# Nanobody mutations against an Enterococcus DUF2187 protein

A tyrosine on one strand of the target, a DUF2187 domain-containing protein from Enterococcus, lay where the starting nanobody's CDR2 and CDR3 met. All structures and binding outcomes here were computed, and none was measured.

Target: MNYETIQLGQAYECQPVGLKKRITGEVIKKLDRCVVVNVERYDYIDHDEIQERCGKVVVRYEEIYGKALVSCFFS

Starting nanobody: EVQLVESGGGLVQPGGSLTLSCAASGFTYDPGGMAWYRQAPGKKRELVAGITIFGGTNYADSVKGRFTISRDNAKNSVYLQMNSLRAEDTAVYYCAARSLHYSDDDDRVYWGQGTLVTVSS

Predicted starting complex, target first:
């Protein structure tokens, strides 16, 4: 995806920098080439790394694949 | 089996306070997002407050400044501190949760049985 299509506060499926698997999380900040994402759900293989990062990960725009169906607070 | 068990509901006077608690068990790894919803008679169930495993919070506008959500990850428990209660806060309050990690039930929301809060003179 790109800068113009990404919405703050929206959850996306994405591949963060330095993680092994895709995550679902909310975009909280937009930068020139990447976003900061609050992680909502992830594969357990990345558990220790995500804990060390306090649930905040960096994602390049090209590694954002689509809107998640719902955030963790709505069904 | 996933279970969410609410407690702390009751009768309270306007302006009073209550603390609701919810304990989660049976998740393969951990509960992810946890939330409180409420449903008053004749109304739709509405989100009251939500919290992520990393402490991010979200509140309904009608409760901001009066209610505080918190969680204890060691106990897999979520709490709702309700202050300055009003008659319109009268409802059945439900605990809800999702899995933190992907599984066969990826989009499933788990619900507790509910606990009644009555705000009346």
């Amino acid at each position: 995806m790109n800068y113009e299509t990404i919405q703050l506060g929206q959850a996306y499926e994405c591949q963060p920098v330095g993680l092994k698997k895709r995550i679902t999380g909310e975009v909280i900040k937009k930068l020139d080439r990447c976003v900061v994402v609050n992680v909502e759900r992830y594969d357990y293989i990345d558990h220790d790394e995500i804990q060390e990062r306090c649930g905040k990960v960096v994602v390049r725009y090209e590694e954002i694949y689509g809107k998640a169906l719902v955030s963790c607070f709505f069904s | 089996e996933v279970q969410l068990v609410e407690s702390g509901g009751g009768l309270v006077q306007p302006g009073g306070s209550l603390t609701l608690s919810c304990a989660a068990s049976g998740f393969t790894y951990d509960p992810g997002g946890m939330a409180w919803y409420r449903q008053a008679p004749g109304k739709k169930r509405e989100l009251v407050a939500g919290i992520t495993i990393f402490g991010g919070t979200n509140y309904a506008d009608s409760v901001k400044g009066r209610f505080t959500i918190s969680r204890d990850n060691a106990k897999n428990s979520v709490y709702l501190q309700m202050n300055s209660l009003r008659a319109e806060d009268t409802a059945v309050y439900y605990c809800a949760a999702r899995s933190l990690h992907y599984s066969d039930d990826d989009d499933r929301v788990y619900w507790g049985q509910g606990t009644l809060v009555t705000v009346s003179s």

That tyrosine, target Y42, touched binder F54, L100, H101 and Y102. Beside it, target R41 formed a salt bridge with binder D106, while F73 and F74 in the target's tail met the framework and CDR2. Numbering is sequential along each chain, and all mutations were in the binder.

## CDR3 and neighbouring loops

Given R98->W/H101->V, the binder was predicted to bind about as well as before. W98 kept the arginine's packing against target C72 and added V70. V101 lost the histidine's contacts with target Y42 and Y44, retaining only a backbone hydrogen bond to R41. Gains and losses may have cancelled, and the start remained the best design so far.

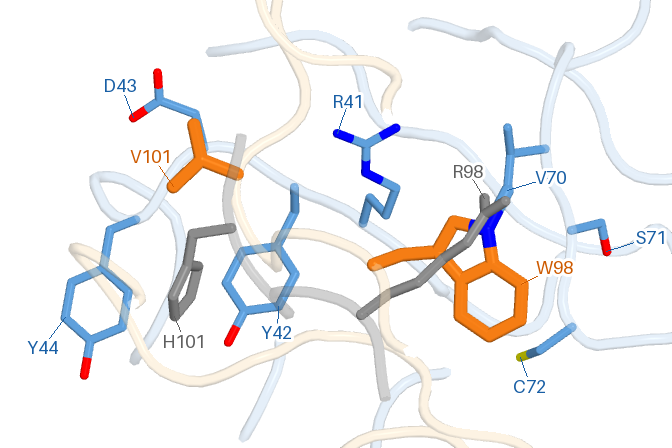
R98->W/H101->V, with old side chains in gray, new ones in orange, and target residues including Y42, Y44, V70 and C72 in blue. Dashes in these pictures mark polar contacts in a single prediction; the discussion ignores those that don't recur across predictions.

Relative to the start, R98->L/L100->Q seemed to disfavor the modelled complex. Binder R98 had rested on target C72, and L100 had packed against target Y42 while their backbones hydrogen bonded. The mutant could not be placed reliably, and neither mutation could be blamed alone.

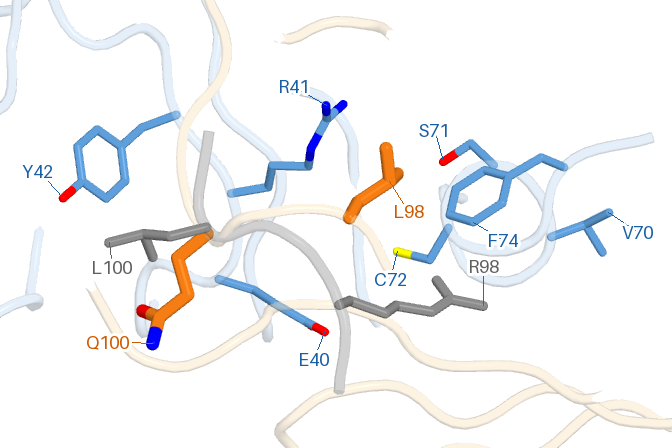
R98->L/L100->Q near target R41, Y42 and C72.

Binding was evaluated for Y29->L/F54->R, which lowered predicted affinity. Y29 in CDR1 had only grazed target Y44, but F54 in CDR2 had nestled among target V39, Y42, I50, Q51, C54 and G55. No dependable pose emerged, though a charged arginine would plausibly suit that largely nonpolar pocket poorly.

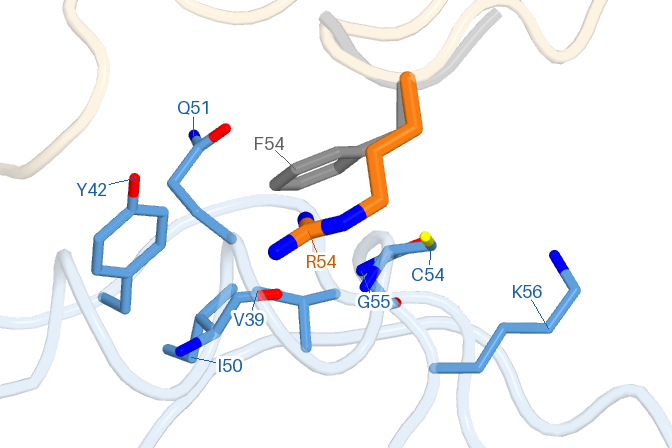
F54->R, laid onto the earlier design's pose, among target V39, Y42, I50 and Q51.

On its own, L100->E was expected to weaken the complex. The glutamate's contacts were uncertain, but replacing a hydrophobic group with a carboxylate beside target Y42 probably sacrificed packing and added a cost for shedding water.

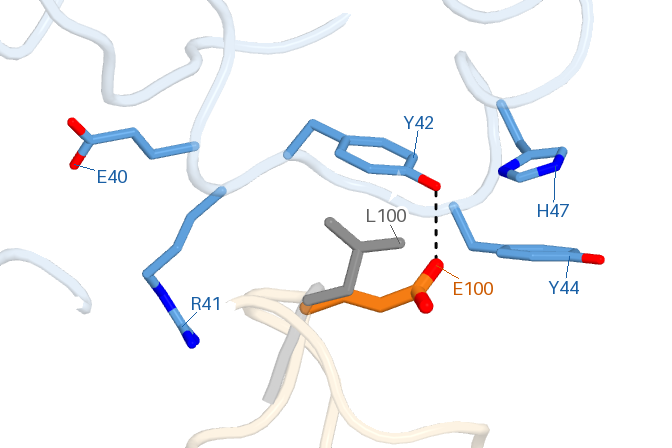
L100->E beside target E40, R41 and Y42.

With L100->K/Y102->F, the binder was predicted to bind worse. Lysine put a positive charge where leucine had met target Y42, and phenylalanine removed the hydroxyl that had hydrogen bonded to target T24. Either could have mattered, and there was no trustworthy pose to consult.

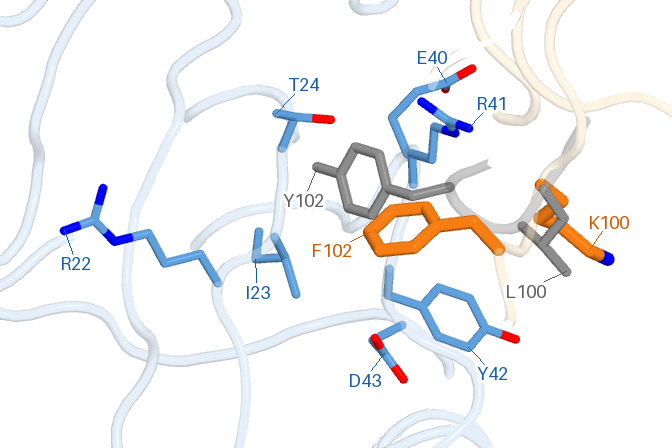
L100->K/Y102->F near target T24, R41 and Y42.

## CDR2 and CDR3 beside the target helix

Compared with the start, I53->Y in CDR2 appeared to favor the modelled complex. Isoleucine had made no steady contact, and tyrosine merely brushed target Q51, too little to explain the gain directly. Elsewhere, binder H101 reached target H47 and Y102 paired its backbone with that of target Y42, although D106 lost a backbone hydrogen bond to target R41. The mutation was carried forward.

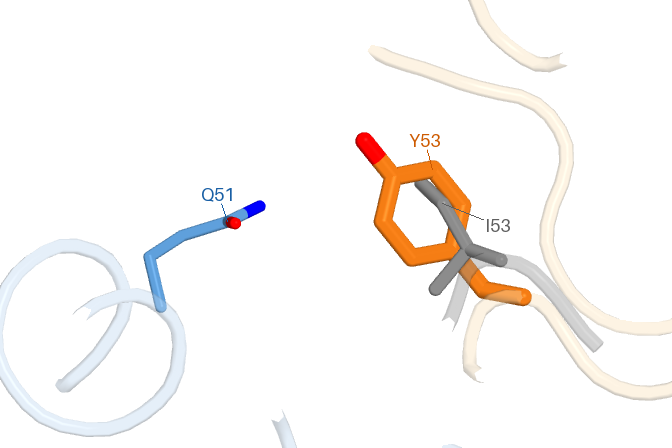
I53->Y next to target Q51.

Evaluation of L100->Y/H101->F showed a large drop in predicted binding against the best design so far. Both original residues had hydrogen bonded to the backbone of target Y42, and H101 had also packed against target Y44 and H47. Two larger rings may have crowded this stretch, but the mutant had no reliable pose to confirm it.

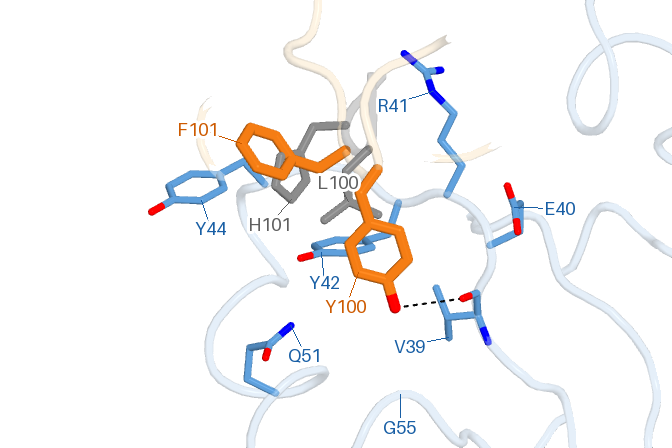
L100->Y/H101->F around target R41, Y42 and Y44.

The CDR2 pair Y53->L/N58->D was expected to weaken the complex greatly. Binder Y53 and N58 had only skimmed target Q51 and F73, respectively, and their replacements could not be located with confidence. Such light contacts did not explain so large a loss.

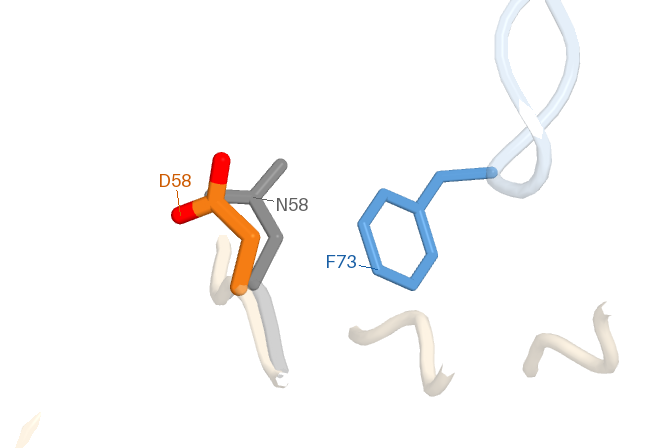
N58->D, laid onto the earlier design's pose, beside target F73.

## The target's acidic patch and aromatic tail

Given T52->R/R98->E, the binder was predicted to bind better. T52 had touched target F73, whereas R52 formed salt bridges with target E26 and E40 and packed against F74. R98 had sat close to the like-charged target R41, whereas E98 hydrogen bonded to target S71 and lay against F73. Binder Y37, A96 and V109 also gathered around that ring, while F54 lost touch with target V39. Better charge matching at either position could explain the gain, and both mutations were kept.

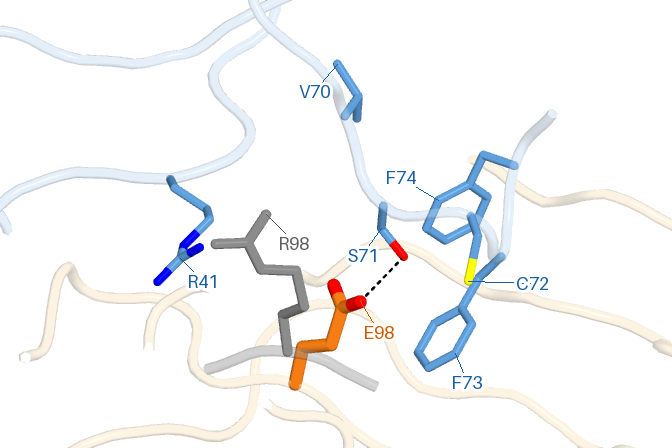
R98->E near target R41, S71 and F73.

Relative to that design, G33->K/S99->P seemed to favor complex formation in the model. G33 in CDR1 had scarcely reached the target's tail. K33 packed against target F73 and F74, hydrogen bonded to the F74 backbone and formed a salt bridge with E40. Lysine's long hydrocarbon stem and charged tip plausibly suited this mixed surface. In CDR3, P99 turned a glancing contact with target R41 into packing and may have stiffened the loop. Binder A35 and L47 gained contact with target F74, while H101 left target H47. The pair was carried forward, its separate contributions unknown.

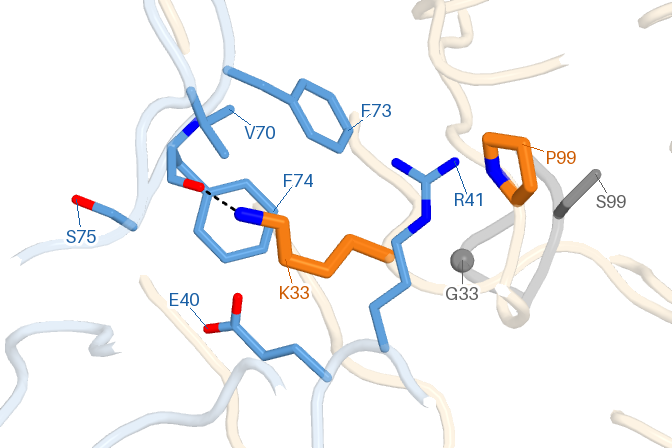
G33->K/S99->P with target E40, R41, F73 and F74.

Binding was evaluated for H101->F/V109->I, which neither helped nor hurt the prediction. F101 gave up the histidine's hydrogen bond to target Y42 but kept its packing, reached target H47 and made a backbone hydrogen bond to R41. I109 stayed on target F73 and added V70. The extra contacts brought no evident advantage, and the pair was not adopted.

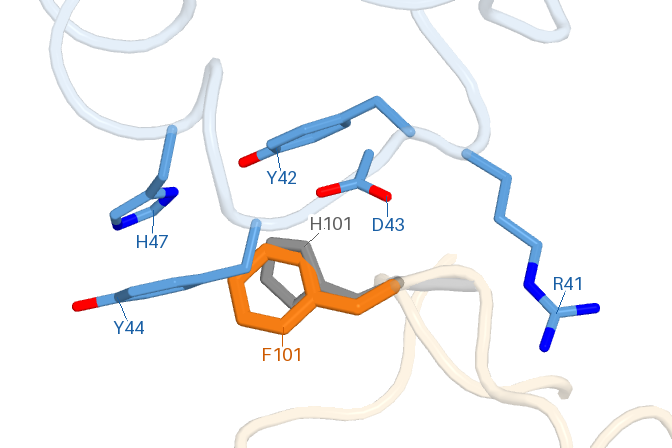
H101->F beside target Y42, Y44 and H47.

In CDR3, A97->L/D107->G was expected to weaken the complex. L97 only brushed target F73, as alanine had, and G107 lost a faint contact with target R41. Binder E98 gained a salt bridge to that arginine, but F54 lost packing with target V39 and a backbone hydrogen bond to K56, both present in the best design so far. The cost may therefore have been indirect.

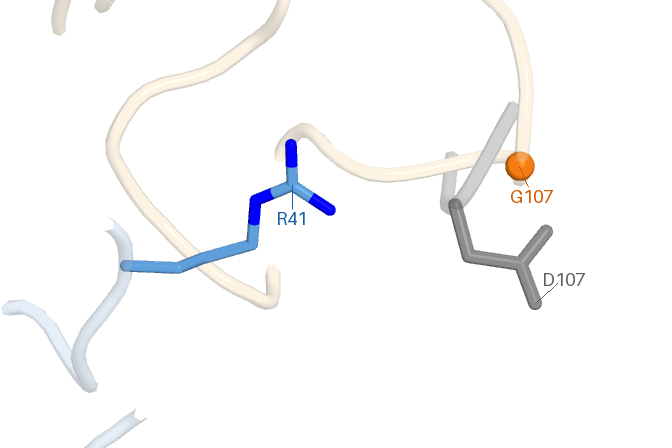
D107->G near target R41.

With A35->L in CDR1, the binder was predicted to bind worse. Alanine had packed against target F73 and F74, yet the larger leucine made no lasting contact. Binder K33, Y37 and A96 also lost packing with those rings, suggesting that the small side chain had left room for the tail to settle.

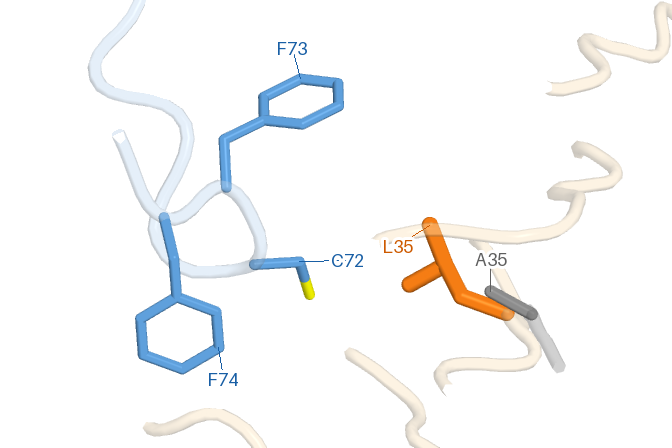
A35->L beside target C72, F73 and F74.

## CDR3 along target Y42 and T24

Against the best design so far, L100->F seemed to disfavor the modelled complex strongly. F100 kept the packing and backbone hydrogen bond with target Y42 and even added E40, so its own contacts did not explain the loss. The ring may have displaced CDR2, since binder R52 lost packing with target E26, and F54 lost contacts with target V39 and K56.

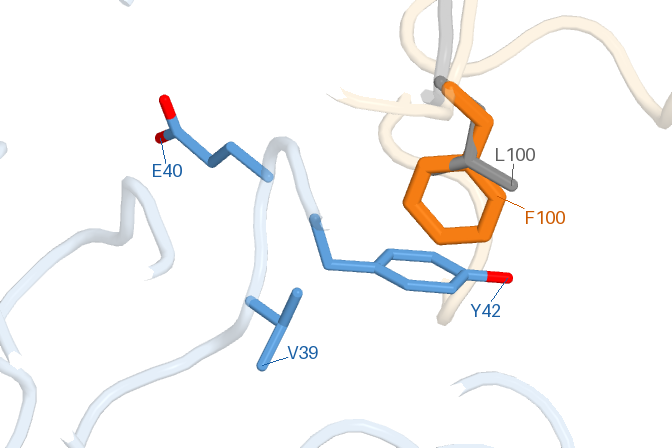
L100->F among target V39, E40 and Y42.

Evaluation of Y53->D/Y102->F showed a steep fall in predicted binding. D53 lost the light touch on target Q51. F102 still lay against target R41 and Y42 but lacked the tyrosine's hydrogen bonds to T24, and binder R52 lost packing with target E26 and E40. The missing hydroxyl and the new charge near an acidic patch were both plausible causes.

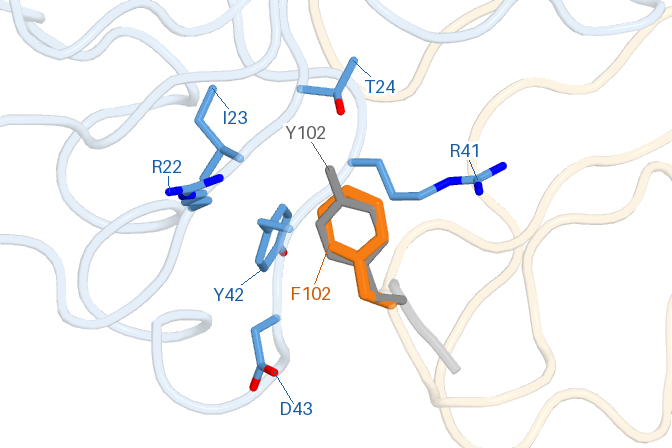
Y102->F near target I23, T24, R41 and Y42.

The pair E98->T/Y102->P was expected to weaken the complex. T98 kept contact with target F73 and removed a negative charge near target E40. P102 retained only packing against target R41, losing T24 and Y42, and binder P99 slipped off that arginine. Proline has neither a hydroxyl nor a backbone NH to donate, which made position 102 the likelier cause, although it was not isolated.

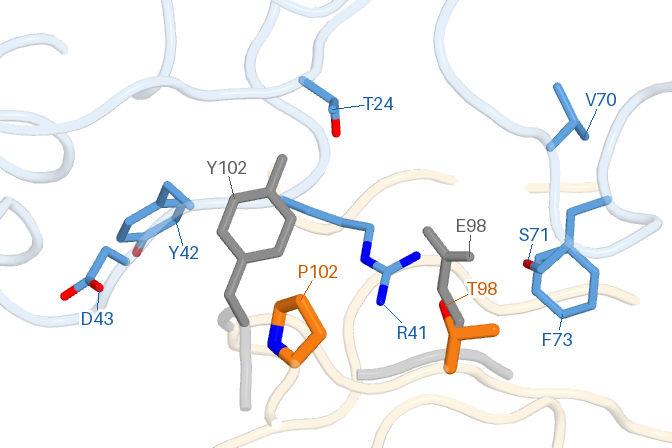
E98->T/Y102->P with target T24, R41, Y42 and F73.

## The whole interface

The best design overall carried G33->K/T52->R/I53->Y/R98->E/S99->P. Its predicted binding was far better than that of the start, and its interface was modelled with moderate confidence.

Final nanobody: EVQLVESGGGLVQPGGSLTLSCAASGFTYDPGKMAWYRQAPGKKRELVAGIRYFGGTNYADSVKGRFTISRDNAKNSVYLQMNSLRAEDTAVYYCAAEPLHYSDDDDRVYWGQGTLVTVSS

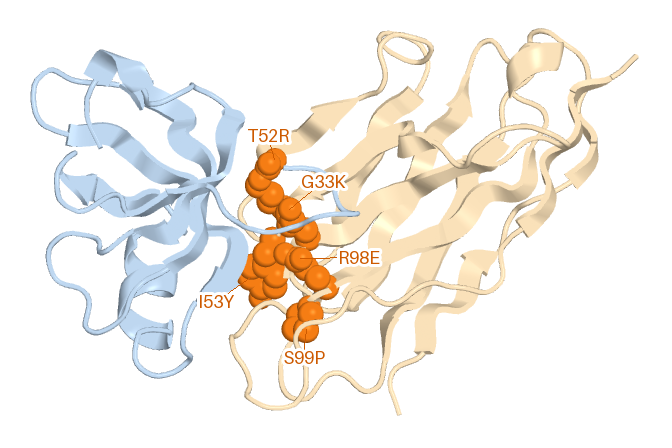
The whole final complex, with the target in pale blue, the binder in pale orange and side chains that differ from the start as orange spheres.

The predictions favored long, positive side chains at binder positions 33 and 52, facing the acidic patch of target E26 and E40. These arrived together with proline at 99 and glutamate at 98, so the credit was shared. Target F73 and F74 were best accommodated by a small alanine at binder position 35, surrounded by Y37, L47, A96 and V109. Tyrosine was preferred at binder position 53 despite little direct contact.

Around target Y42, the predictions favored leucine at binder position 100. On the weaker evidence of paired mutations, they also favored keeping F54 in its pocket and Y102 within hydrogen bonding reach of target T24, while position 101 appeared more tolerant. They argued most directly against charge or an aromatic ring at binder position 100 and extra bulk at 35.